Tuning a minibinder against a Streptomyces DUF6461 domain-containing protein

The target is a DUF6461 domain-containing protein from Streptomyces: MNASLPEPDITPERAVLWMGLPSFCLSYVRDVSPAELLLRLGAPATAFESLTLDASDSLVDYENPGSLMRFGVLGRWSFCFETWGIVAGSNWGLTRMSSGTEALSYLSGGDGMDIVQSWQDAQPVELFEPGSFGSLRAHHDHPLWDAAHSHRNTLPDPAQSGAARESSLKAIHDRVQAHITPELITQALPSVWLPETSAMRRNGANPLPLVAPQPSPRTLGAFLGSLQPPSDSGPNSAP

The starting binder is an 80-residue minibinder: MEEYIKLMNEDERELFEEFIKAIKKVLDKADDDTDLTWVLFSLNRIKKYFLKKMEKSDNYEELVKIFTAYTYEQFDLYKK

In silico complex, binder last:
């Protein structure tokens, strides 16, 4: 056996995606502490409990839905990791978390429902599904999309399943100038259960326009082969 | 009855009935102001919860297809 053969590297982003979680929401908020974030979300800092990821999974109850939010700090950013909720993927949550600052959100909702968002001072700035140019919404610049696109093109196999997701998480982590690891996510962290409310479910207006021109109805009908969500279509899906 | 029931043992059939009830509870709570993305996420959350309890089934892959099809069918009916 020749020990000089290289082994494949697993990026931190890929490792997070491969933790075997059916869904999650990962968010970052600049210059706002976990205690302040919790207050913005309507609960006092005394509600924090120290929970590992495994211990938090025992609290899941679909009949009384909510989010088990687990908080930490990476430099000037607070992060929140949710396995059974989407508070930081919702307009309700991101409005409150991003007030006076910047918030970044990666929602992996399962079954191909991944959404990247950036918010500034309670306003959405950028929204897209990883790898789907047709989903991209922004008023002007879309720096997370551009960074994710650039990162994807540096991968050994940019068309590989999961490349768009990995590249999108990397774009977020480069902006934060840090990255979350499986070890950080699984350890005991300040955690709180936030019960889901009707206000959290409300369909807020999304003022962000689509960047891509709308395809004609016949564009989809011109494809031969399998029917797949366009979220796996990277930069090649642009008109 | 349904061909799907033949793929499940008695305990799994009880779980499937609970799954159906849980789906209906989410849809009954939703109204005209409810975010359609939240509805789909909530249904998928329920689906994953019940499928986790069936992960050792000899027919697991087919059960995943059945639960997924049911979830999307219910979501389509809700949209109308």
């Amino acid at each position: 056996m020749n020990a000089s053969l290289p082994e494949p590297d697993i990026t931190p982003e890929r490792a997070v995606l491969w933790m075997g979680l059916p869904s999650f929401c990962l968010s970052y908020v600049r210059d706002v502490s976990p205690a302040e974030l919790l207050l913005r979300l309507g609960a006092p800092a005394t509600a924090f409990e120290s929970l590992t990821l495994d211990a938090s999974d025992s609290l899941v109850d679909y009949e009384n839905p909510g989010s088990l939010m687990r908080f930490g700090v990476l430099g000037r950013w607070s992060f929140c990791f949710e396995t059974w909720g989407i508070v930081a993927g919702s307009n309700w949550g991101l409005t409150r978390m991003s007030s006076g600052t910047e918030a970044l959100s990666y929602l992996s909702g399962g079954d191909g429902m991944d959404i990247v968002q950036s918010w500034q001072d309670a306003q959405p700035v950028e929204l897209f599904e990883p790898g789907s140019f047709g989903s991209l919404r922004a008023h002007h610049d879309h720096p997370l999309w551009d960074a994710a696109h650039s990162h994807r093109n540096t991968l050994p196999d940019p068309a590989q399943s999961g490349a768009a997701r990995e590249s999108s998480l990397k774009a977020i982590h480069d902006r934060v100038q840090a990255h979350i690891t499986p070890e950080l996510i699984t350890q005991a962290l300040p955690s709180v259960w936030l019960p889901e409310t009707s206000a959290m479910r409300r369909n807020g207006a999304n003022p962000l326009p689509l960047v891509a021109p709308q395809p004609s109805p016949r564009t989809l009908g011109a494809f031969l082969g399998s029917l797949q969500p366009p979220s796996d279509s990277g930069p090649n899906s642009a008109p | 009855m349904e061909e799907y029931i033949k793929l499940m043992n008695e305990d799994e059939r009880e779980l499937f009935e609970e799954f159906i009830k849980a789906i209906k509870k989410v849809l009954d709570k939703a109204d005209d102001d409810t975010d359609l993305t939240w509805v789909l996420f909530s249904l998928n959350r329920i689906k994953k919860y019940f499928l986790k309890k069936m992960e050792k089934s000899d027919n697991y892959e087919e059960l995943v297809k059945i639960f997924t099809a049911y979830t999307y069918e219910q979501f389509d009916l809700y949209k109308k």

All structures and effects on binding here are computed predictions, not measurements.

Should a binder with W38→F and N44→L be expected to gain binding? Both positions lie in its helix 3, where W38 rests against target I86, E196 and R201 and hydrogen-bonds to E196, while N44 grazes target D111. Yes, it gains predicted binding and becomes the baseline, the design that further changes build on. The pose shifts, F38 gives up the hydrogen bond but adds target S90 and M200, and L44 meets target M113. Better nonpolar packing probably helps, though neither change can be credited alone.

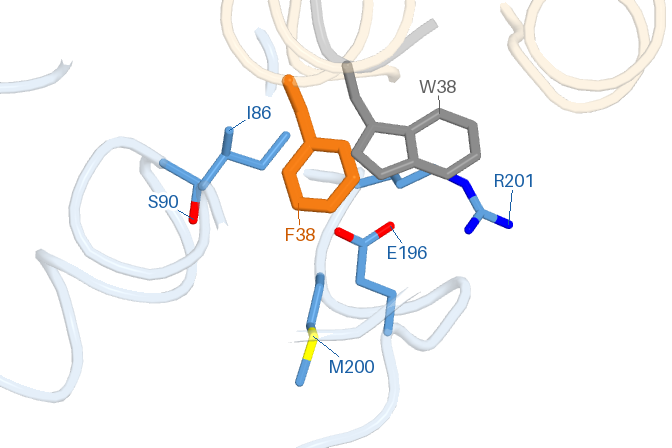
W38→F beside target I86, S90 and M200, with the old side chain gray, the new one orange and target residues blue. Here and below, any dashes link polar atoms that lie close in one sampled model; some don't hold up in repeat predictions, and the text doesn't count them.

What happens to binding when the binder carries D33→R and D35→S? These loop residues make backbone hydrogen bonds, D33 to target N203 and G204 and D35 to target R201, and D35 also bonds to target N91. Predicted binding deteriorates, so the baseline stays. In a shifted pose, the G204 and N91 bonds disappear and R33 sits near target R202. Lost bonds or repulsion between positive charges could be responsible.

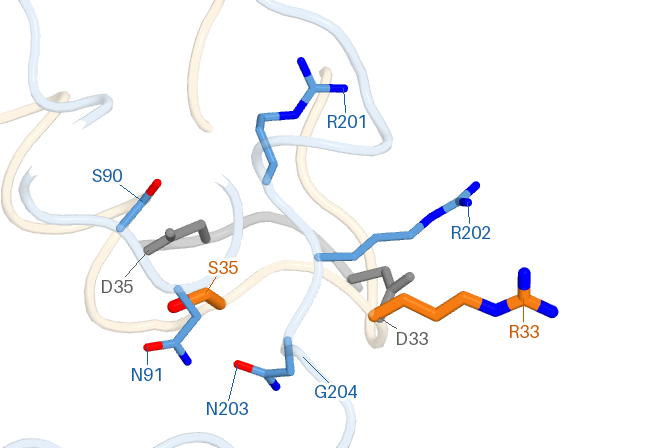
D33→R and D35→S with target N91, R201, R202 and N203.

Would D33→R with Y72→F be predicted to mature affinity? Binder D33 makes those backbone bonds, and Y72 in helix 4 touches target G221 and L224. No, predicted affinity stays about flat, and neither change is kept. R33 retains only the bond to target N203, and F72 moves to target M113, perhaps an even trade overall.

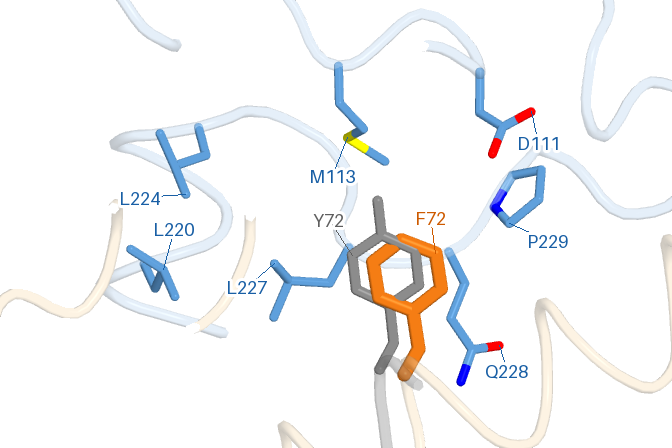
Y72→F with target M113, L220 and L224.

What is the impact of D33→R and R45→V on binding strength? Binder D33 holds target N203 and G204, while R45 in helix 3 lies against target W84, bonds to its backbone and forms a salt bridge with target E196. Predicted strength increases, and both changes enter the baseline. V45 keeps only the packing against W84, and R33 adds a bond to N203. The pose shifts, bringing binder K25 in helix 2 onto target E63. A smaller residue at 45 may let that helix settle closer.

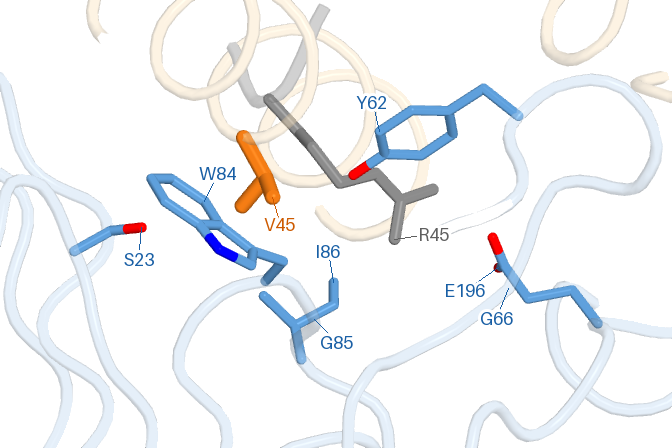
R45→V with target W84, I86 and E196.

Should Y49→G with K79→L count as a predicted gain in binding? Binder Y49 in helix 3 nestles against target V60, Y62 and W84, while K79 in helix 4 has no lasting contact. No, this candidate loses predicted binding and is dropped. G49 only brushes W84 and L79 remains free, so removing the ring from a largely aromatic patch is the likelier cause.

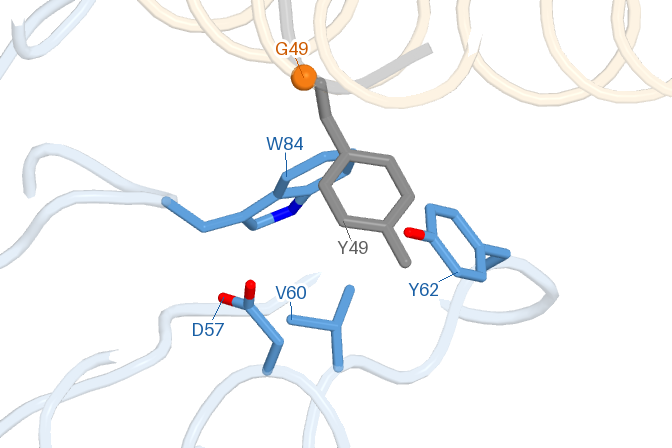
Y49→G with target V60, Y62 and W84.

How does binding respond when the binder carries D35→Y? D35 ties the binder's loop to target R201, N203 and L208 through hydrogen bonds. Predicted binding deteriorates sharply, and the baseline stands. The candidate cannot be placed reliably on the target, so its contacts are unknown. A bulky ring may not fit where the short aspartate does.

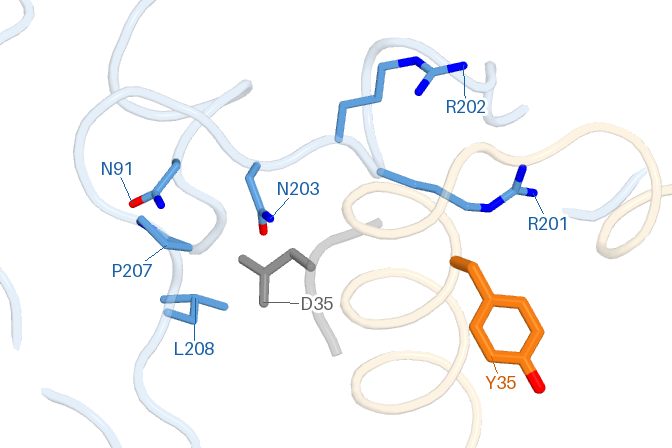
D35→Y laid onto the earlier pose, with target R201, N203 and L208.

Would K65→Y be expected to mature affinity? Binder K65 in helix 4 has no regular partner on the target. No, predicted affinity stays about flat, and K65 remains. Y65 reaches target L220, F223 and L224, but binder K25 loses its salt bridge to target E63 and binder D35 a bond to target N203, which may cancel the benefit.

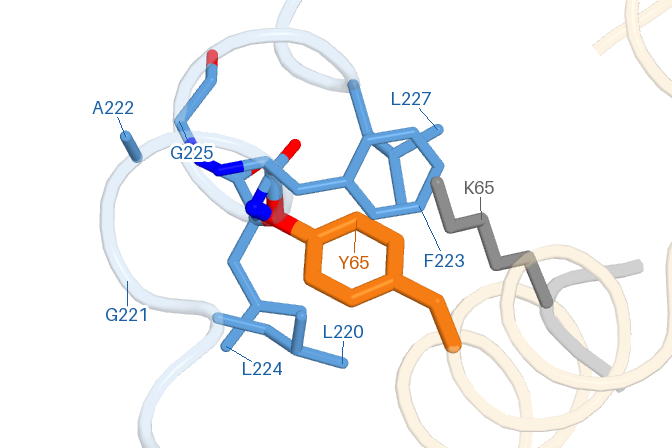
K65→Y with target L220, F223 and L224.

How do S42→P and K48→S affect binding strength? In binder helix 3, S42 skims target I86 and E196, while K48 touches target P22 and G110 and pairs with the charge of target D111. Predicted strength decreases, and both are discarded. P42 contacts I86, but S48 keeps only P22. The missing salt bridge could explain this, as could proline straining the helix.

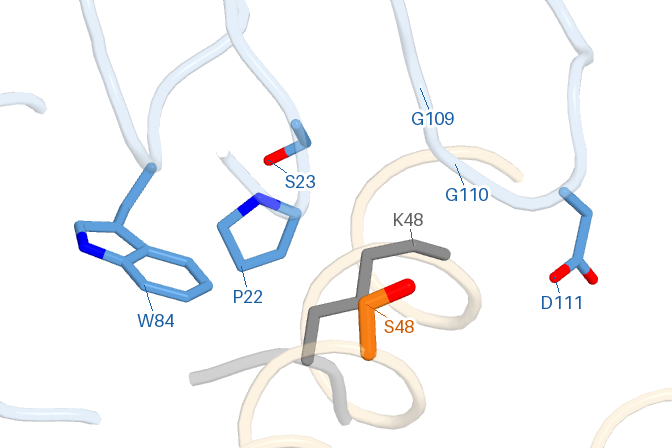
K48→S with target P22, G110 and D111.

Is a binder with F41→M and L44→K predicted to gain binding? Its F41 in helix 3 sits among target I86, L107, G109, M113 and I115, while L44 lightly touches target G109, D111 and M113. No, it loses much predicted binding and is set aside. The pose shifts, and M41 holds only I86 and L107. K44 bonds to the G109 backbone and forms a salt bridge with D111. Losing the ring, adding a charge beside this hydrophobic patch, or both may be costly.

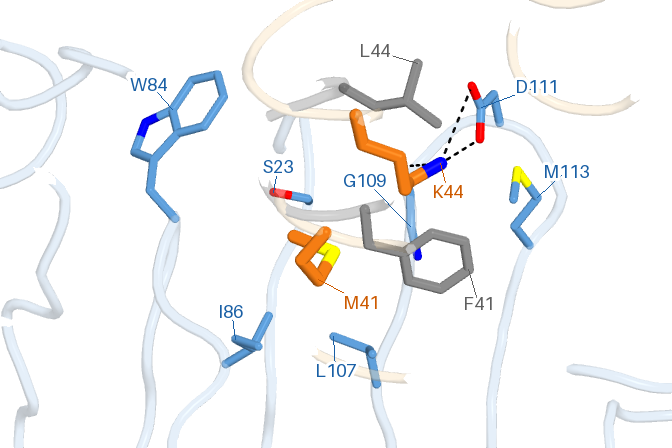
F41→M and L44→K with target I86, L107, G109 and D111.

What happens to binding with L44→R and D76→Y? Binder L44 makes those same light contacts, and D76 in helix 4 makes no steady ones. Predicted binding deteriorates greatly, leaving the baseline unchanged. Y76 finds no partner, while R44 bonds to target G109 and D111, as lysine does. Again the pose shifts and binder K25 leaves target E63, suggesting that a positive charge at 44 pulls the binder out of position.

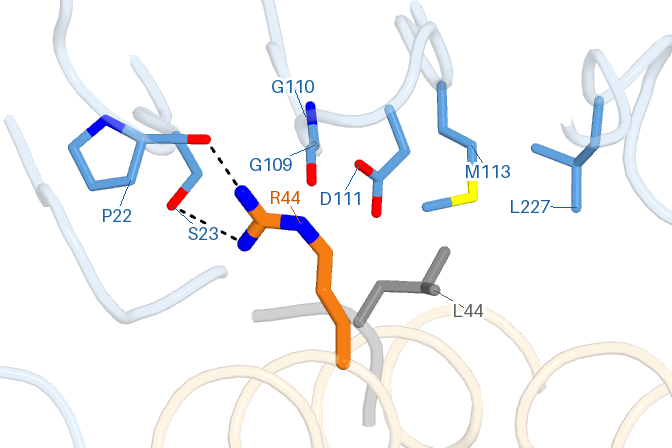
L44→R with target G109, D111 and M113.

Would I46→V be a predicted affinity-maturing change? Binder I46 in helix 3 leans on target Y62. Yes, computed affinity improves, and V46 joins the baseline. Valine makes no steady target contact, so its own contacts do not explain the gain. Binder K29 now reaches target P65 and R201, and binder L40 reaches target L224, so trimming the side chain may ease the fit elsewhere.

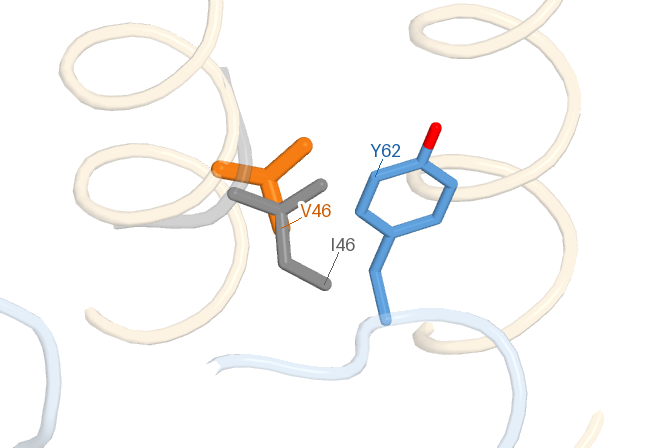
I46→V with target Y62.

What do D35→S and T37→L do to binding strength? Binder D35 now hydrogen-bonds to target N91 and R201, and T37 in helix 3 grazes target I115 and L224. Predicted strength decreases steeply, and neither is adopted. No dependable pose emerges, so contacts cannot show which change is responsible.

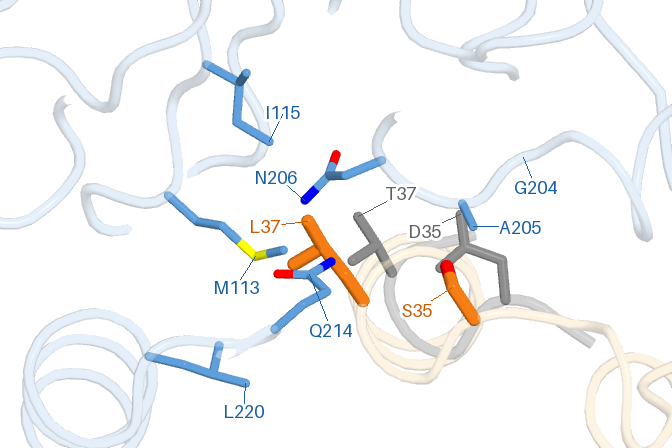
D35→S and T37→L with target I115, G204 and L220.

Should D35→S with Y72→F be expected to gain binding? Binder D35 holds target N91 and R201, while Y72 now hydrogen-bonds to target D111 and touches target M113, F223 and P229. No, predicted binding falls far below the baseline, which stays. The binder takes a different pose, with S35 at target P65 and F72 at target I115 and L127. Both changes remove hydrogen bonds that may set its orientation.

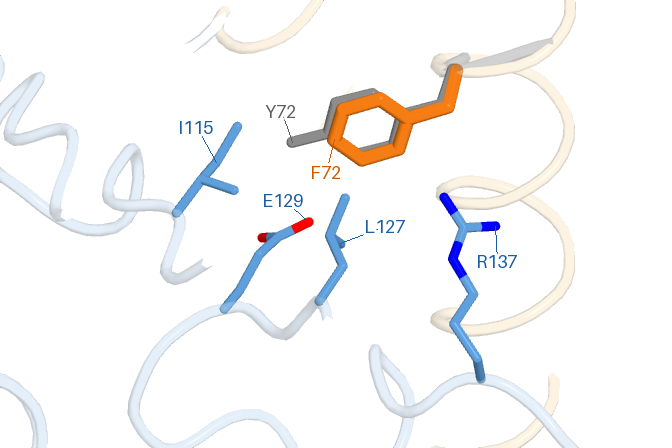
Y72→F with target I115 and L127, the old binder laid onto the new pose.

What becomes of binding when the binder carries D35→S and V45→R? D35 has the same loop bonds, and V45 rests on target W84. Predicted binding deteriorates severely, and the candidate is dropped. S35 loses the bond to target N91, R45 bonds to the W84 backbone, and in the shifted pose binder K25 leaves target E63 and P65. Either change could contribute.

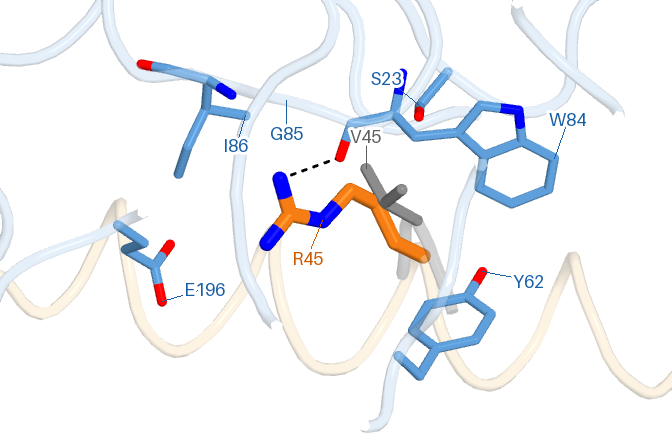
V45→R with target Y62, W84 and E196.

Would V45→R with D76→K be predicted to mature affinity? Binder V45 touches target W84, and D76 now touches target L227. No, predicted affinity erodes heavily, and the baseline holds. R45 bonds to target W84 and E196, but K76 has no steady contact, and binder K25 and K29 both leave target P65. The new bonds apparently cannot offset these losses.

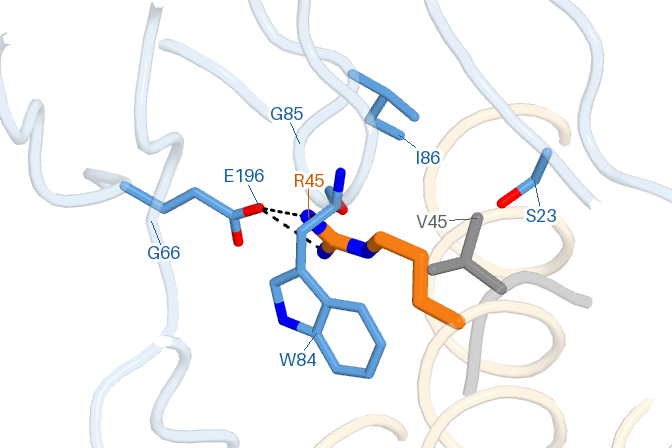
V45→R with target W84, G85 and E196.

What is the impact of V45→R alone on binding strength? Binder V45 again starts against target W84. Predicted strength decreases greatly, so valine stays. Despite a hydrogen bond to W84 and a salt bridge to target E196, the pose shifts and binder helix 2 loses packing with target E63 and P65. Arginine alone is enough to cause the loss, probably because accommodating its long, charged side chain displaces that helix.

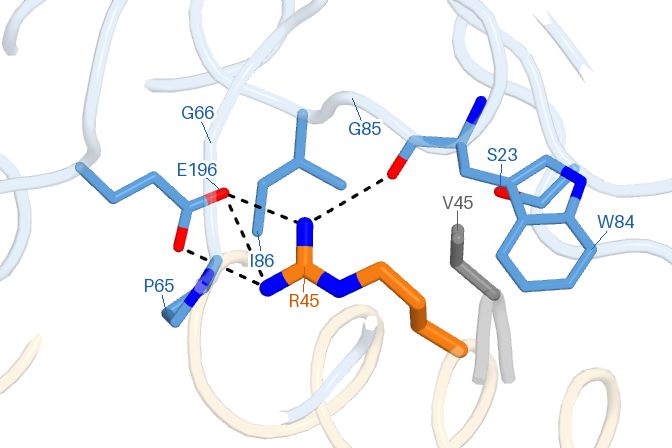
V45→R with target P65, W84 and E196.

The best design carries D33→R, W38→F, N44→L, R45→V and I46→V, and is predicted to bind far better than the start, with a confidently modelled interface: MEEYIKLMNEDERELFEEFIKAIKKVLDKADDRTDLTFVLFSLLVVKKYFLKKMEKSDNYEELVKIFTAYTYEQFDLYKK

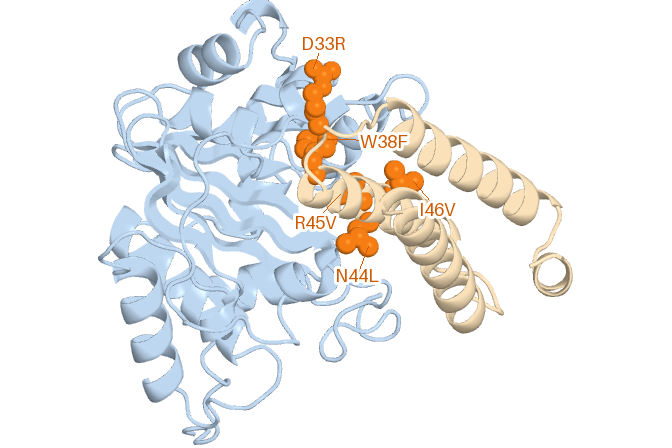
The final complex, with the target pale blue, the binder pale orange and side chains that differ from the start as orange spheres.

The predictions favor a binder whose helix 3 presents a largely nonpolar face: F38 against target I86 and M200, F41 in the patch around target L107, M113 and I115, and Y49 against target V60, Y62 and W84. They favor compact valines at binder positions 45 and 46, each supported by a single change, while the evidence for the aromatic residues and L44 comes from paired changes.

Around this face, the favored design keeps polar anchors: binder D35 at target N91 and R201, binder K48 and Y72 at target D111, and binder K25 at target E63. The predictions argue against replacing binder D35 with tyrosine or serine, stripping the rings from 41 or 49, and putting a long positive side chain at 44 or 45. On this target, a new salt bridge appears to be a poor trade when it draws helix 2 away.